Mutating a minibinder against Endonuclease V

The target is Endonuclease V from a Thorarchaeota archaeon.

Target sequence, possibly a single domain of the protein: MKLELKDEQERLRDRVICTDHNIQNRTHVTGVDVSYHDDMAFGAAVTLDIDDNSVLGETQISVSEVREYIPEQFYLREGPVLERLLAEHKVTGPVLVDANGILHPRRFGLASHIGVRLNIVTIGVAKTLLLGQAQERINDTARIIDKGELVGMALWLGQRETPLYVSVGHRISLHSAVAIVRASSFPSYPEPLQLADRLSRENRRLHLADVKSAALED

Starting minibinder sequence: MTLDEAQEYLRRNHPDLADIDREQLSDEQLQRYRRLAVKLYKSENDPEFRRRFGDIKQMLRDELRRFLPR

Co-folded model of the target and the binder:
């Protein structure tokens, strides 16, 4: 299993496209998120039209028998959930993932995995810096360099003291990825990701309430 | 809602926020101003928006103020 994942990652990472490649509906921005309880995962996707704030679609799934979390193998746990989620949720624009894309030791984080496997435009948005060094801040951004390579952008939004770390997932330039994250955010985090997080956690909360009610009936 | 429509809403309902100098703002800045005005309109007129996004009216007014000339 560990060798099979590494072989797949090596095969797929060369397919990552870091230029704008057929990005349709730049204002139809989808956020995805997953929350967990025991061996269950609760995935959610929300598509927002950032021009008028209309919610164009919401999808949620529940998955049982979710793989055990293993450090450095985030794709094995969350990747399959997101792939099932996005098979149901029609995507017409960029997808924001609360994970890294090319800002990653192998330049192939979860956002890039999903993008390549589903052939969709993806953007990684992370709250902590996994690797690399932020360069001089110019206005609201700073380049993230790792081993001489530009791998992402730190982006300061609203009144946040710490930046978000934006990276290419797939089929988008870093410049466009930063622009989309900025345009979709209020006050300090992308609204599609906020909505997806809220939906996934509400689904988990309702599941926990049902389990508690069933136990009390016994 | 176009920029003109958004600005007209602001002239009628938030006149202190409507007086921007379009010649001093980039296309990107004008688009952000318009999007913030749309959110403000929705925060005041769309119960579904308020349910999903909460009470963000003052934050929106603060952000819109940043586009005004000095």
């Amino acid at each position: 299993m560990k060798l099979e994942l590494k072989d797949e990652q090596e095969r797929l990472r060369d397919r990552v496209i870091c230029t704008d490649h057929n990005i349709q509906n730049r204002t139809h921005v989808t956020g995805v998120d997953v929350s967990y309880h025991d061996d269950m995962a609760f995935g959610a996707a929300v598509t927002l039209d950032i021009d008028d704030n209309s919610v164009l679609g919401e999808t949620q799934i529940s998955v049982s028998e979710v793989r055990e979390y293993i450090p450095e193998q985030f794709y094995l746990r969350e990747g399959p959930v997101l792939e099932r989620l996005l098979a149901e949720h029609k995507v017409t624009g960029p997808v924001l993932v609360d994970a890294n894309g090319i800002l990653h030791p192998r330049r192939f984080g979860l956002a890039s995995h999903i993008g390549v496997r589903l052939n969709i435009v993806t953007i990684g948005v992370a709250k902590t810096l996994l690797l690399g060094q932020a360069q001089e801040r110019i206005n609201d951004t700073a380049r993230i360099i790792d081993k001489g390579e530009l791998v992402g952008m730190a982006l300061w939004l609203g009144q946040r003291e710490t930046p978000l770390y934006v990276s290419v997932g797939h089929r988008i330039s870093l410049h466009s990825a930063v622009a989309i994250v900025r345009a979709s955010s209020f006050p300090s985090y992308p609204e599609p990701l906020q909505l997806a997080d809220r939906l996934s956690r509400e689904n988990r909360r309702l599941h926990l309430a049902d389990v508690k009610s069933a136990a009390l009936e016994d | 809602m176009t920029l003109d429509e958004a600005q007209e809403y602001l002239r009628r309902n938030h006149p202190d926020l409507a007086d921007i100098d379009r010649e001093q703002l980039s296309d990107e800045q004008l688009q952000r101003y318009r999007r913030l005005a749309v959110k403000l309109y929705k925060s005041e007129n769309d119960p579904e928006f308020r349910r999903r996004f909460g009470d963000i009216k003052q934050m929106l007014r603060d952000e819109l103020r940043r586009f005004l000339p000095r």

Every structure here is a model, and every verdict on binding is computed from such models rather than measured.

The first step makes two mutations in the starting binder, K39S and F49H, which together seem to hurt predicted binding badly. In the parent, meaning the best design so far, K39 on helix 2 hydrogen-bonds to target N53, rests against N53 and F186, and forms a salt bridge with E191. Binder F49 on helix 3 also leans on N53. The variant cannot be placed reliably on the target. Serine lacks lysine's reach and charge, but either mutation could be responsible, and neither is kept.

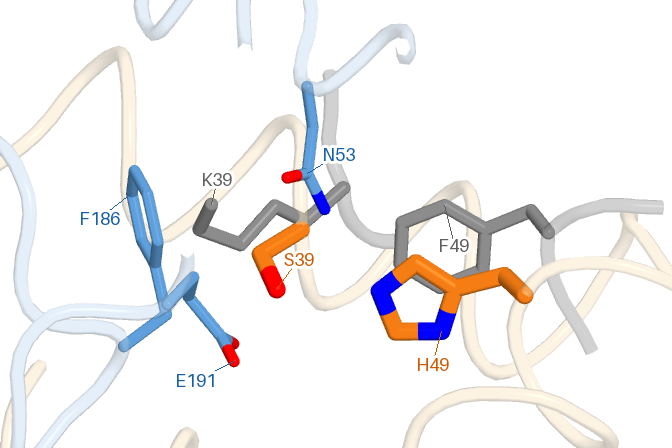
Binder mutations K39S and F49H beside target N53, F186 and E191, with old side chains in gray, new ones in orange and target residues in blue. Here and below, any dashes link polar atoms that lie close in one sampled model; the text goes by what most predictions agree on, which may be fewer bonds.

For binding to the target, R52E is predicted to be harmful. Binder R52 lies against target V55 and pairs with E58. Glutamate keeps the backbone hydrogen bond to target R198 and adds a salt bridge with it, but brings a negative charge close to E58. That repulsion and the lost arginine contacts probably outweigh the new pairing, and the parent stays.

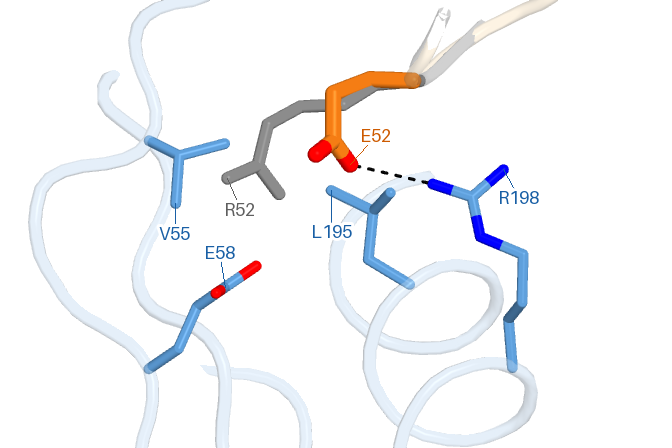
R52E among target V55, E58, L195 and R198.

The modeled interaction made by the K42P variant loses much strength against the parent. Binder K42 donates a hydrogen bond to the backbone of target D52, in a loop. Proline cannot make that bond and may distort helix 2, which could explain why no convincing complex emerges. The mutation is dropped.

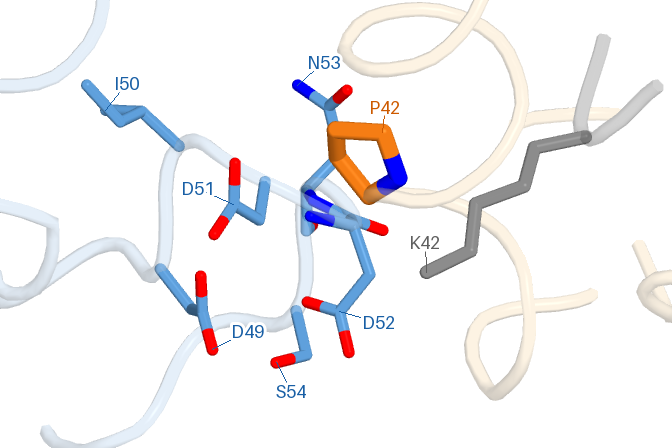
K42P laid onto the parent's pose, beside the target stretch from D49 to S54.

Should K42G be made instead, recognition of the target is expected to deteriorate sharply. Again the binding geometry is uncertain and the parent stands. Glycine has no side chain to reach target D52 and, like proline, is a poor helix former, so these two steps cannot separate a lost bond from a weakened helix.

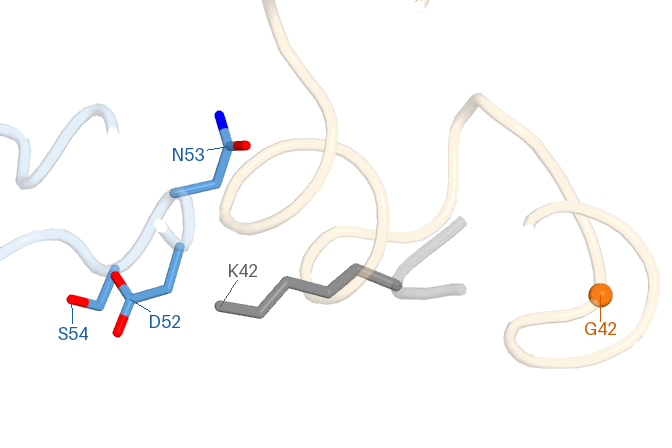
K42G superimposed on the parent's pose, near target D52, N53 and S54.

When R34Y and L60F are introduced, the predicted complex is far weaker. Binder R34 holds target D51 through a salt bridge and a hydrogen bond to its backbone, while L60 on helix 4 sits against target F186. Tyrosine removes the charge and phenylalanine may crowd F186, but without a trustworthy arrangement of the chains, neither explanation can be checked. Both mutations are discarded.

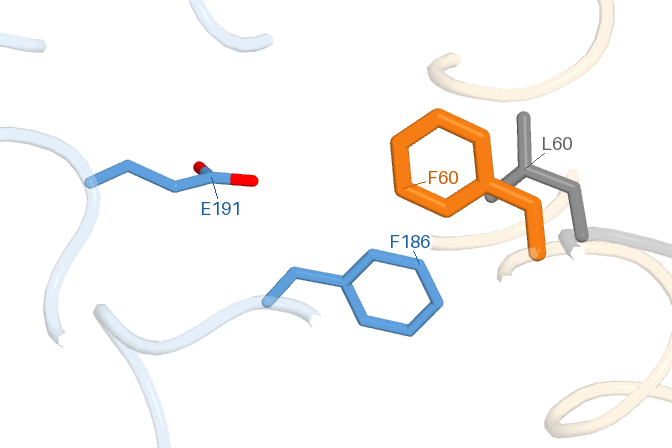
L60F with target F186 and E191.

Following L60K, computed binding is greatly reduced. The binder finds no well-defined position, and leucine is retained. Its hydrocarbon side chain suits the ring of target F186, whereas lysine probably pays a penalty for drawing its charge away from water.

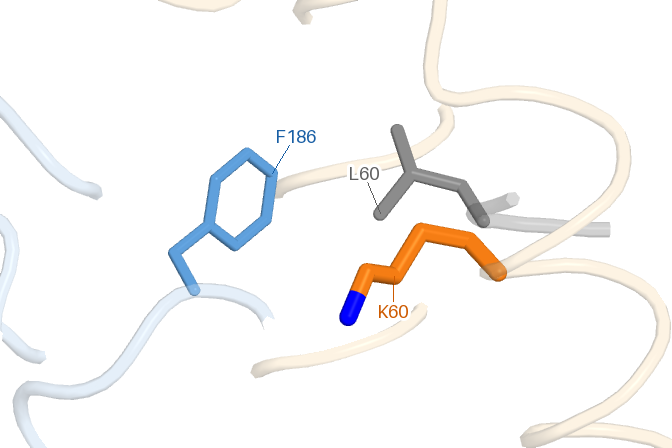
L60K next to target F186.

The mutation K42Q seems to help predicted binding. Glutamine preserves the hydrogen bond to the backbone of target D52 and adds one to N53. Nearby, binder F53 settles against target N53, while binder V38 eases away from D52. An amide can both donate and accept hydrogen bonds, which plausibly suits this polar loop. The K42Q design becomes the parent.

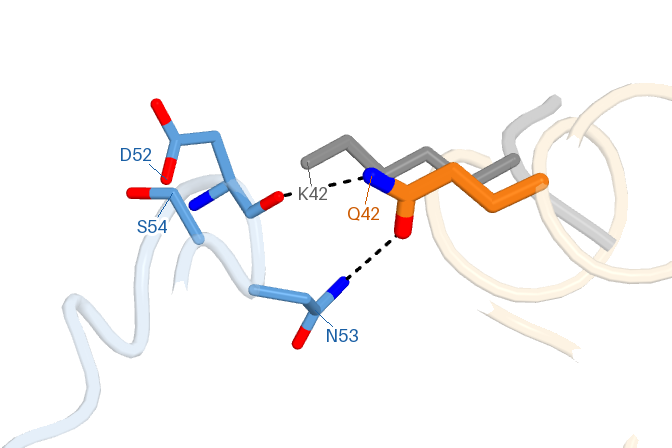
K42Q beside target D52, N53 and S54.

For modeled binding, the pair R32W and L60M is very harmful. Binder R32 hydrogen-bonds to the backbone of target S185, and tryptophan trades that bond for contact with A183. Methionine at binder position 60 still meets target F186, but binder I56 comes off that ring and F53 leaves target N53. The lost bond or the disturbed packing may be the cause, though neither mutation is tested alone. The parent is unchanged.

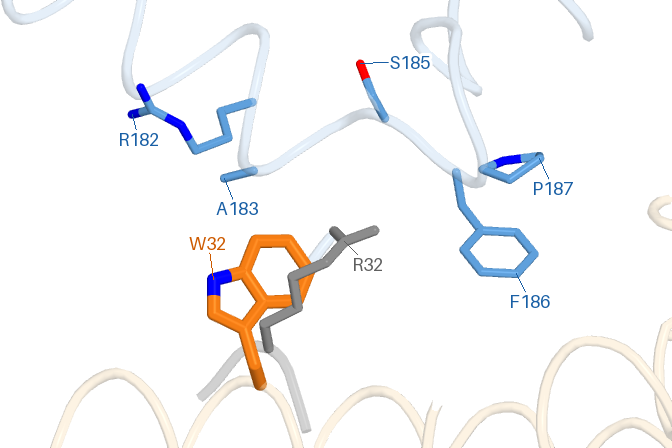
R32W near target R182, A183, S185, F186 and P187.

The interaction made by the K39P variant is predicted to lose a great deal of strength against the parent. Proline only grazes target N53, giving up lysine's hydrogen bond there, its contact with F186 and its salt bridge with E191. Binder R35, F49 and F53 also lose packing on the target's I50 to N53 loop. New contacts with target F186 and P187 suggest a shifted binder, but apparently do not compensate. Lysine stays.

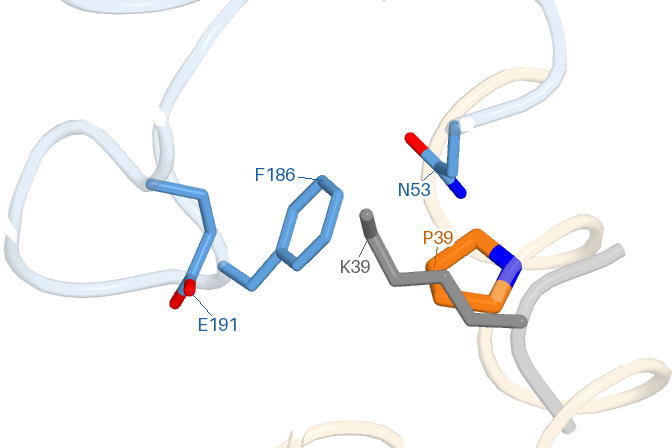
K39P with target N53, F186 and E191.

Should R35M be made, predicted recognition deteriorates severely. Binder R35 lies along target I50 and forms a salt bridge with D51, whereas methionine merely brushes I50 and S185. Arginine probably fits because it offers a hydrocarbon stem to the isoleucine and a charged tip to the aspartate. Methionine is not adopted.

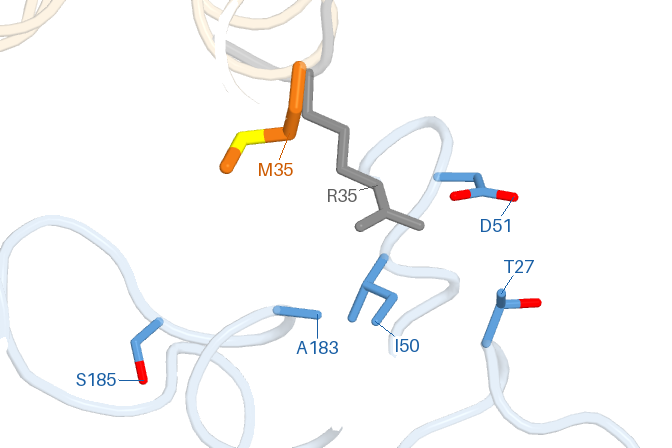
R35M among target T27, I50, D51, A183 and S185.

When R66Y is introduced, the modeled complex is about as tight as before. Binder R66 on helix 4 makes only glancing contact with target Q159, and tyrosine turns this into a hydrogen bond. A bond at the edge of an interface may gain little because it replaces bonds to water. The mutation is not carried forward.

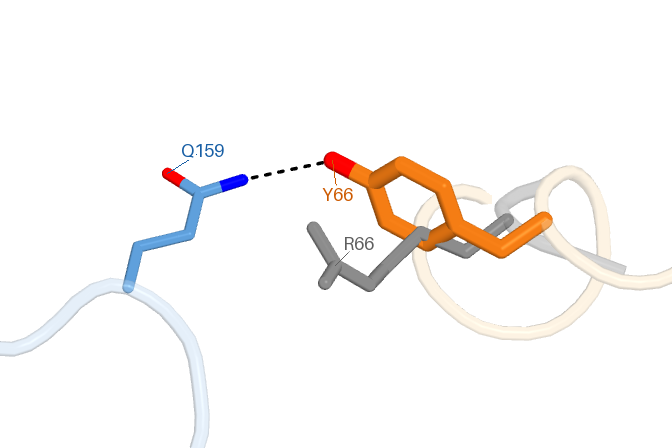
R66Y next to target Q159.

Following R35Q, predicted binding is reduced. Glutamine hardly reaches target I50 and D51, and the salt bridge is gone. It fares less badly than methionine, perhaps because it is polar, but both results point to a need for arginine's length and charge. The binder keeps R35.

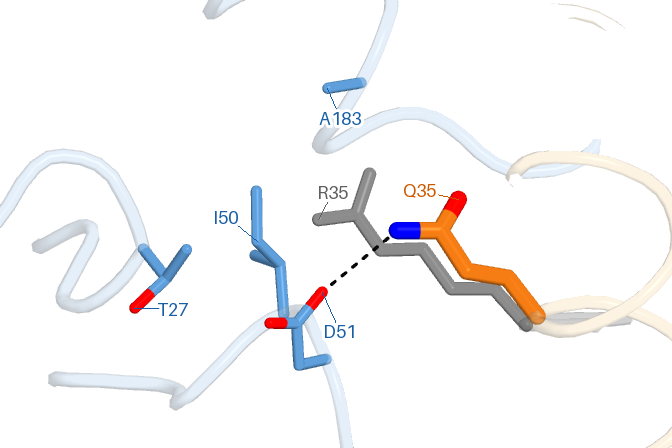
R35Q near target T27, I50, D51 and A183.

Together, V38E and K39R seem to hurt modeled binding greatly. In the parent, V38 sits at the fringe of target D51, D52 and N53, so glutamate there may be repelled by the aspartates. Arginine keeps the charge of binder K39, but its broader tip may fit poorly among target N53, F186 and E191. No dependable complex is available to decide between these ideas, and both mutations are set aside.

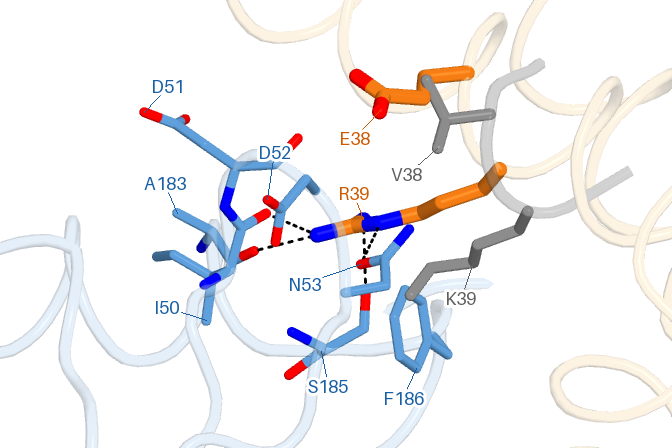
V38E and K39R beside target I50 to N53, A183, S185 and F186.

For binding to the target, K39L with F53Y is predicted to be strongly harmful. Leucine cannot reproduce lysine's polar bonds to target N53 and E191. Tyrosine adds a hydroxyl to a binder ring that nestles against target N53, E191 and L195. How the variant docks is unresolved, and it is dropped. The K39P result makes the lost lysine a reasonable suspect, although proline brings problems of its own.

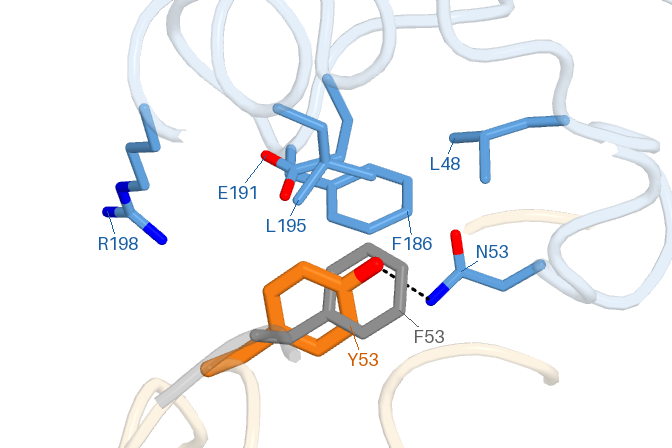
F53Y among target L48, N53, F186, E191, L195 and R198.

The computed interaction made by the variant with Q42K and F53H loses strength against the parent. The restored lysine bonds to the backbone of target D52 and N53, and histidine exchanges phenylalanine's packing for a hydrogen bond to target E191. Binder V38 regains contact with D52. Binder R52 gains hydrogen bonds to N53 but loses its salt bridge with target E58, and binder K39 loses its bond to N53. These mixed changes offer no clear explanation, and the parent stands.

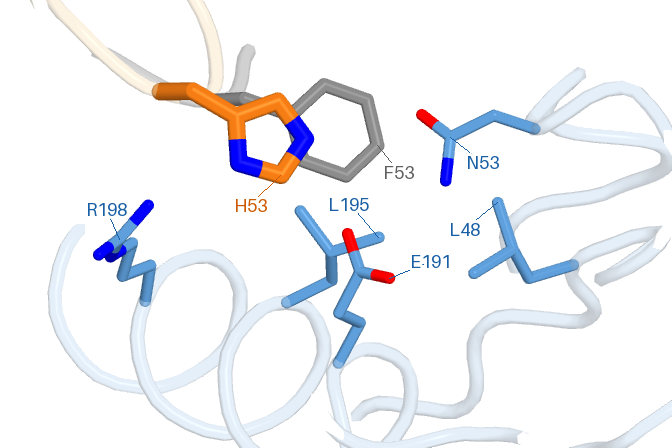
F53H near target L48, N53, E191, L195 and R198.

Should R35W and K39L be made together, recognition of the target is expected to deteriorate greatly. In the parent, these two helix 2 residues form salt bridges with target D51 and E191, which neither tryptophan nor leucine can do. The model gives no reliable placement for the variant. Losing both charges is a plausible cause, though the share of each mutation is unknown, and neither is kept.

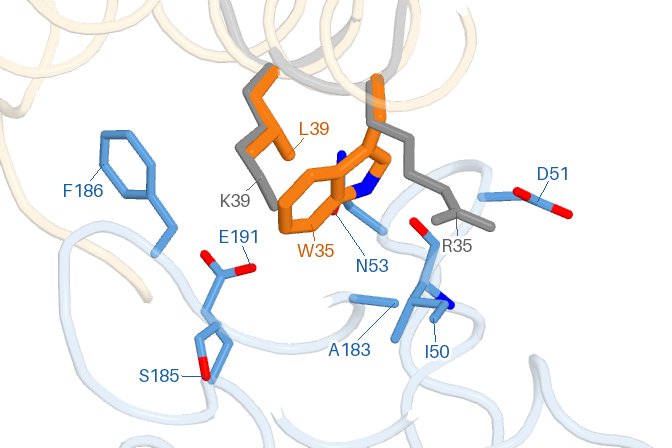
R35W and K39L overlaid on the parent's pose, among target I50, D51, N53, A183, S185, F186 and E191.

When F53T and R66S are introduced, the predicted complex is tighter. Neither new side chain keeps a lasting contact, so the ring's packing on target N53, E191 and L195 disappears, as does the faint touch on Q159. Binder R52 gains a hydrogen bond to the backbone of target N53 and gives up its salt bridge with E58. The contacts do not readily explain the gain, since R52 makes a similar exchange in the variant with Q42K and F53H. Neither F53T nor R66S can be credited alone, and both join K42Q in the new parent.

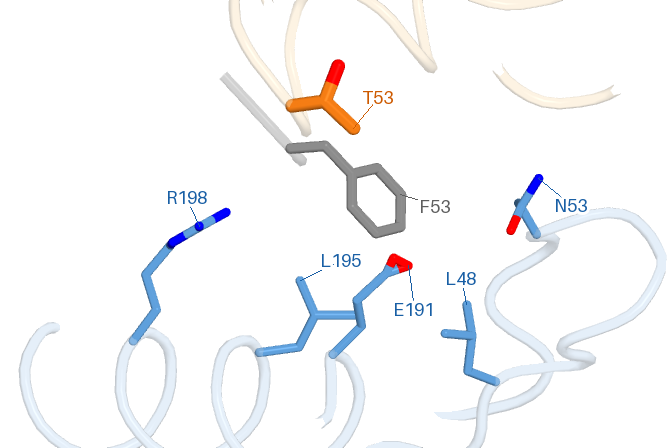
F53T with target L48, N53, E191, L195 and R198.

Following R35M and M59L, computed binding is much reduced. In the parent, R35 engages target I50 and D51, and M59 on helix 4 lies over target F186 and P187. The variant has no settled binding mode and is not kept. R35M is already very damaging alone in an earlier parent and may account for this result, leaving the effect of M59L unknown.

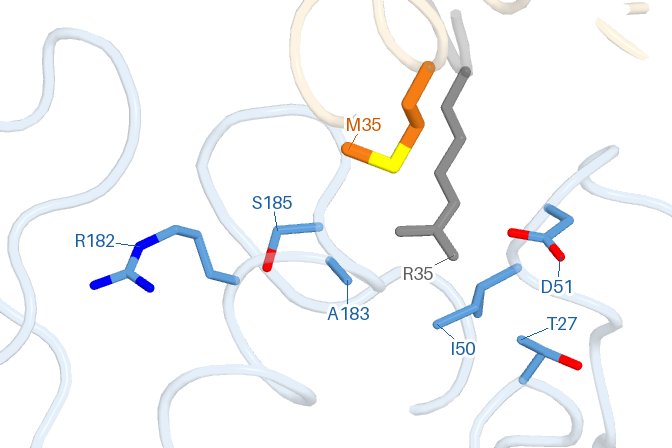
R35M beside target T27, I50, D51, R182, A183 and S185.

The best design overall carries K42Q, F53T and R66S. It is predicted to bind far better than the starting minibinder, and its interface is modeled with confidence.

Final minibinder sequence: MTLDEAQEYLRRNHPDLADIDREQLSDEQLQRYRRLAVKLYQSENDPEFRRRTGDIKQMLRDELRSFLPR

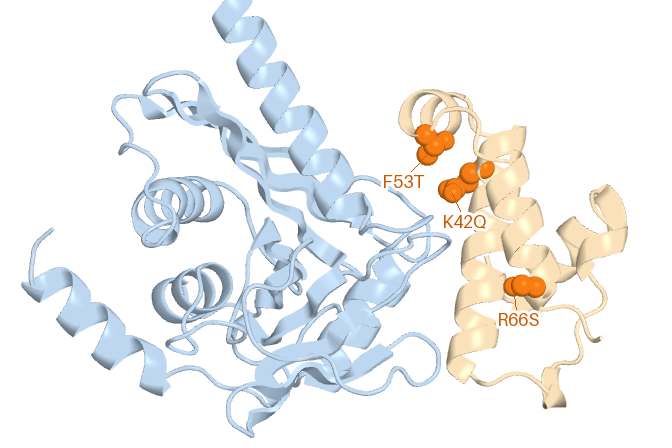
The whole final complex, with the target in pale blue, the binder in pale orange and the side chains that differ from the start as orange spheres.

The predictions favor a binder whose helix 2 offers long, positive or polar side chains to the target's I50 to N53 loop. Binder R34 and R35 pair with target D51, binder K39 spans target N53, F186 and E191, and glutamine at binder position 42 hydrogen-bonds to target D52 and N53. On the same helix, E28 pairs with target R182 and R32 bonds to the backbone of R182 and S185. Target F186 calls for a nonpolar cradle, supplied by binder L36, I56, M59 and L60. On helix 3, F49 rests on target N53, and arginine is preferred to glutamate at position 52. Binder positions 53 and 66 accept small polar side chains, at least when changed together.

The predictions argue against removing the charge at binder position 35, putting a lysine at 60, or placing proline at 39 or 42 or glycine at 42. Every variant that replaces K39 is also predicted to bind far worse, so lysine is the safest choice there, although only proline is tested alone.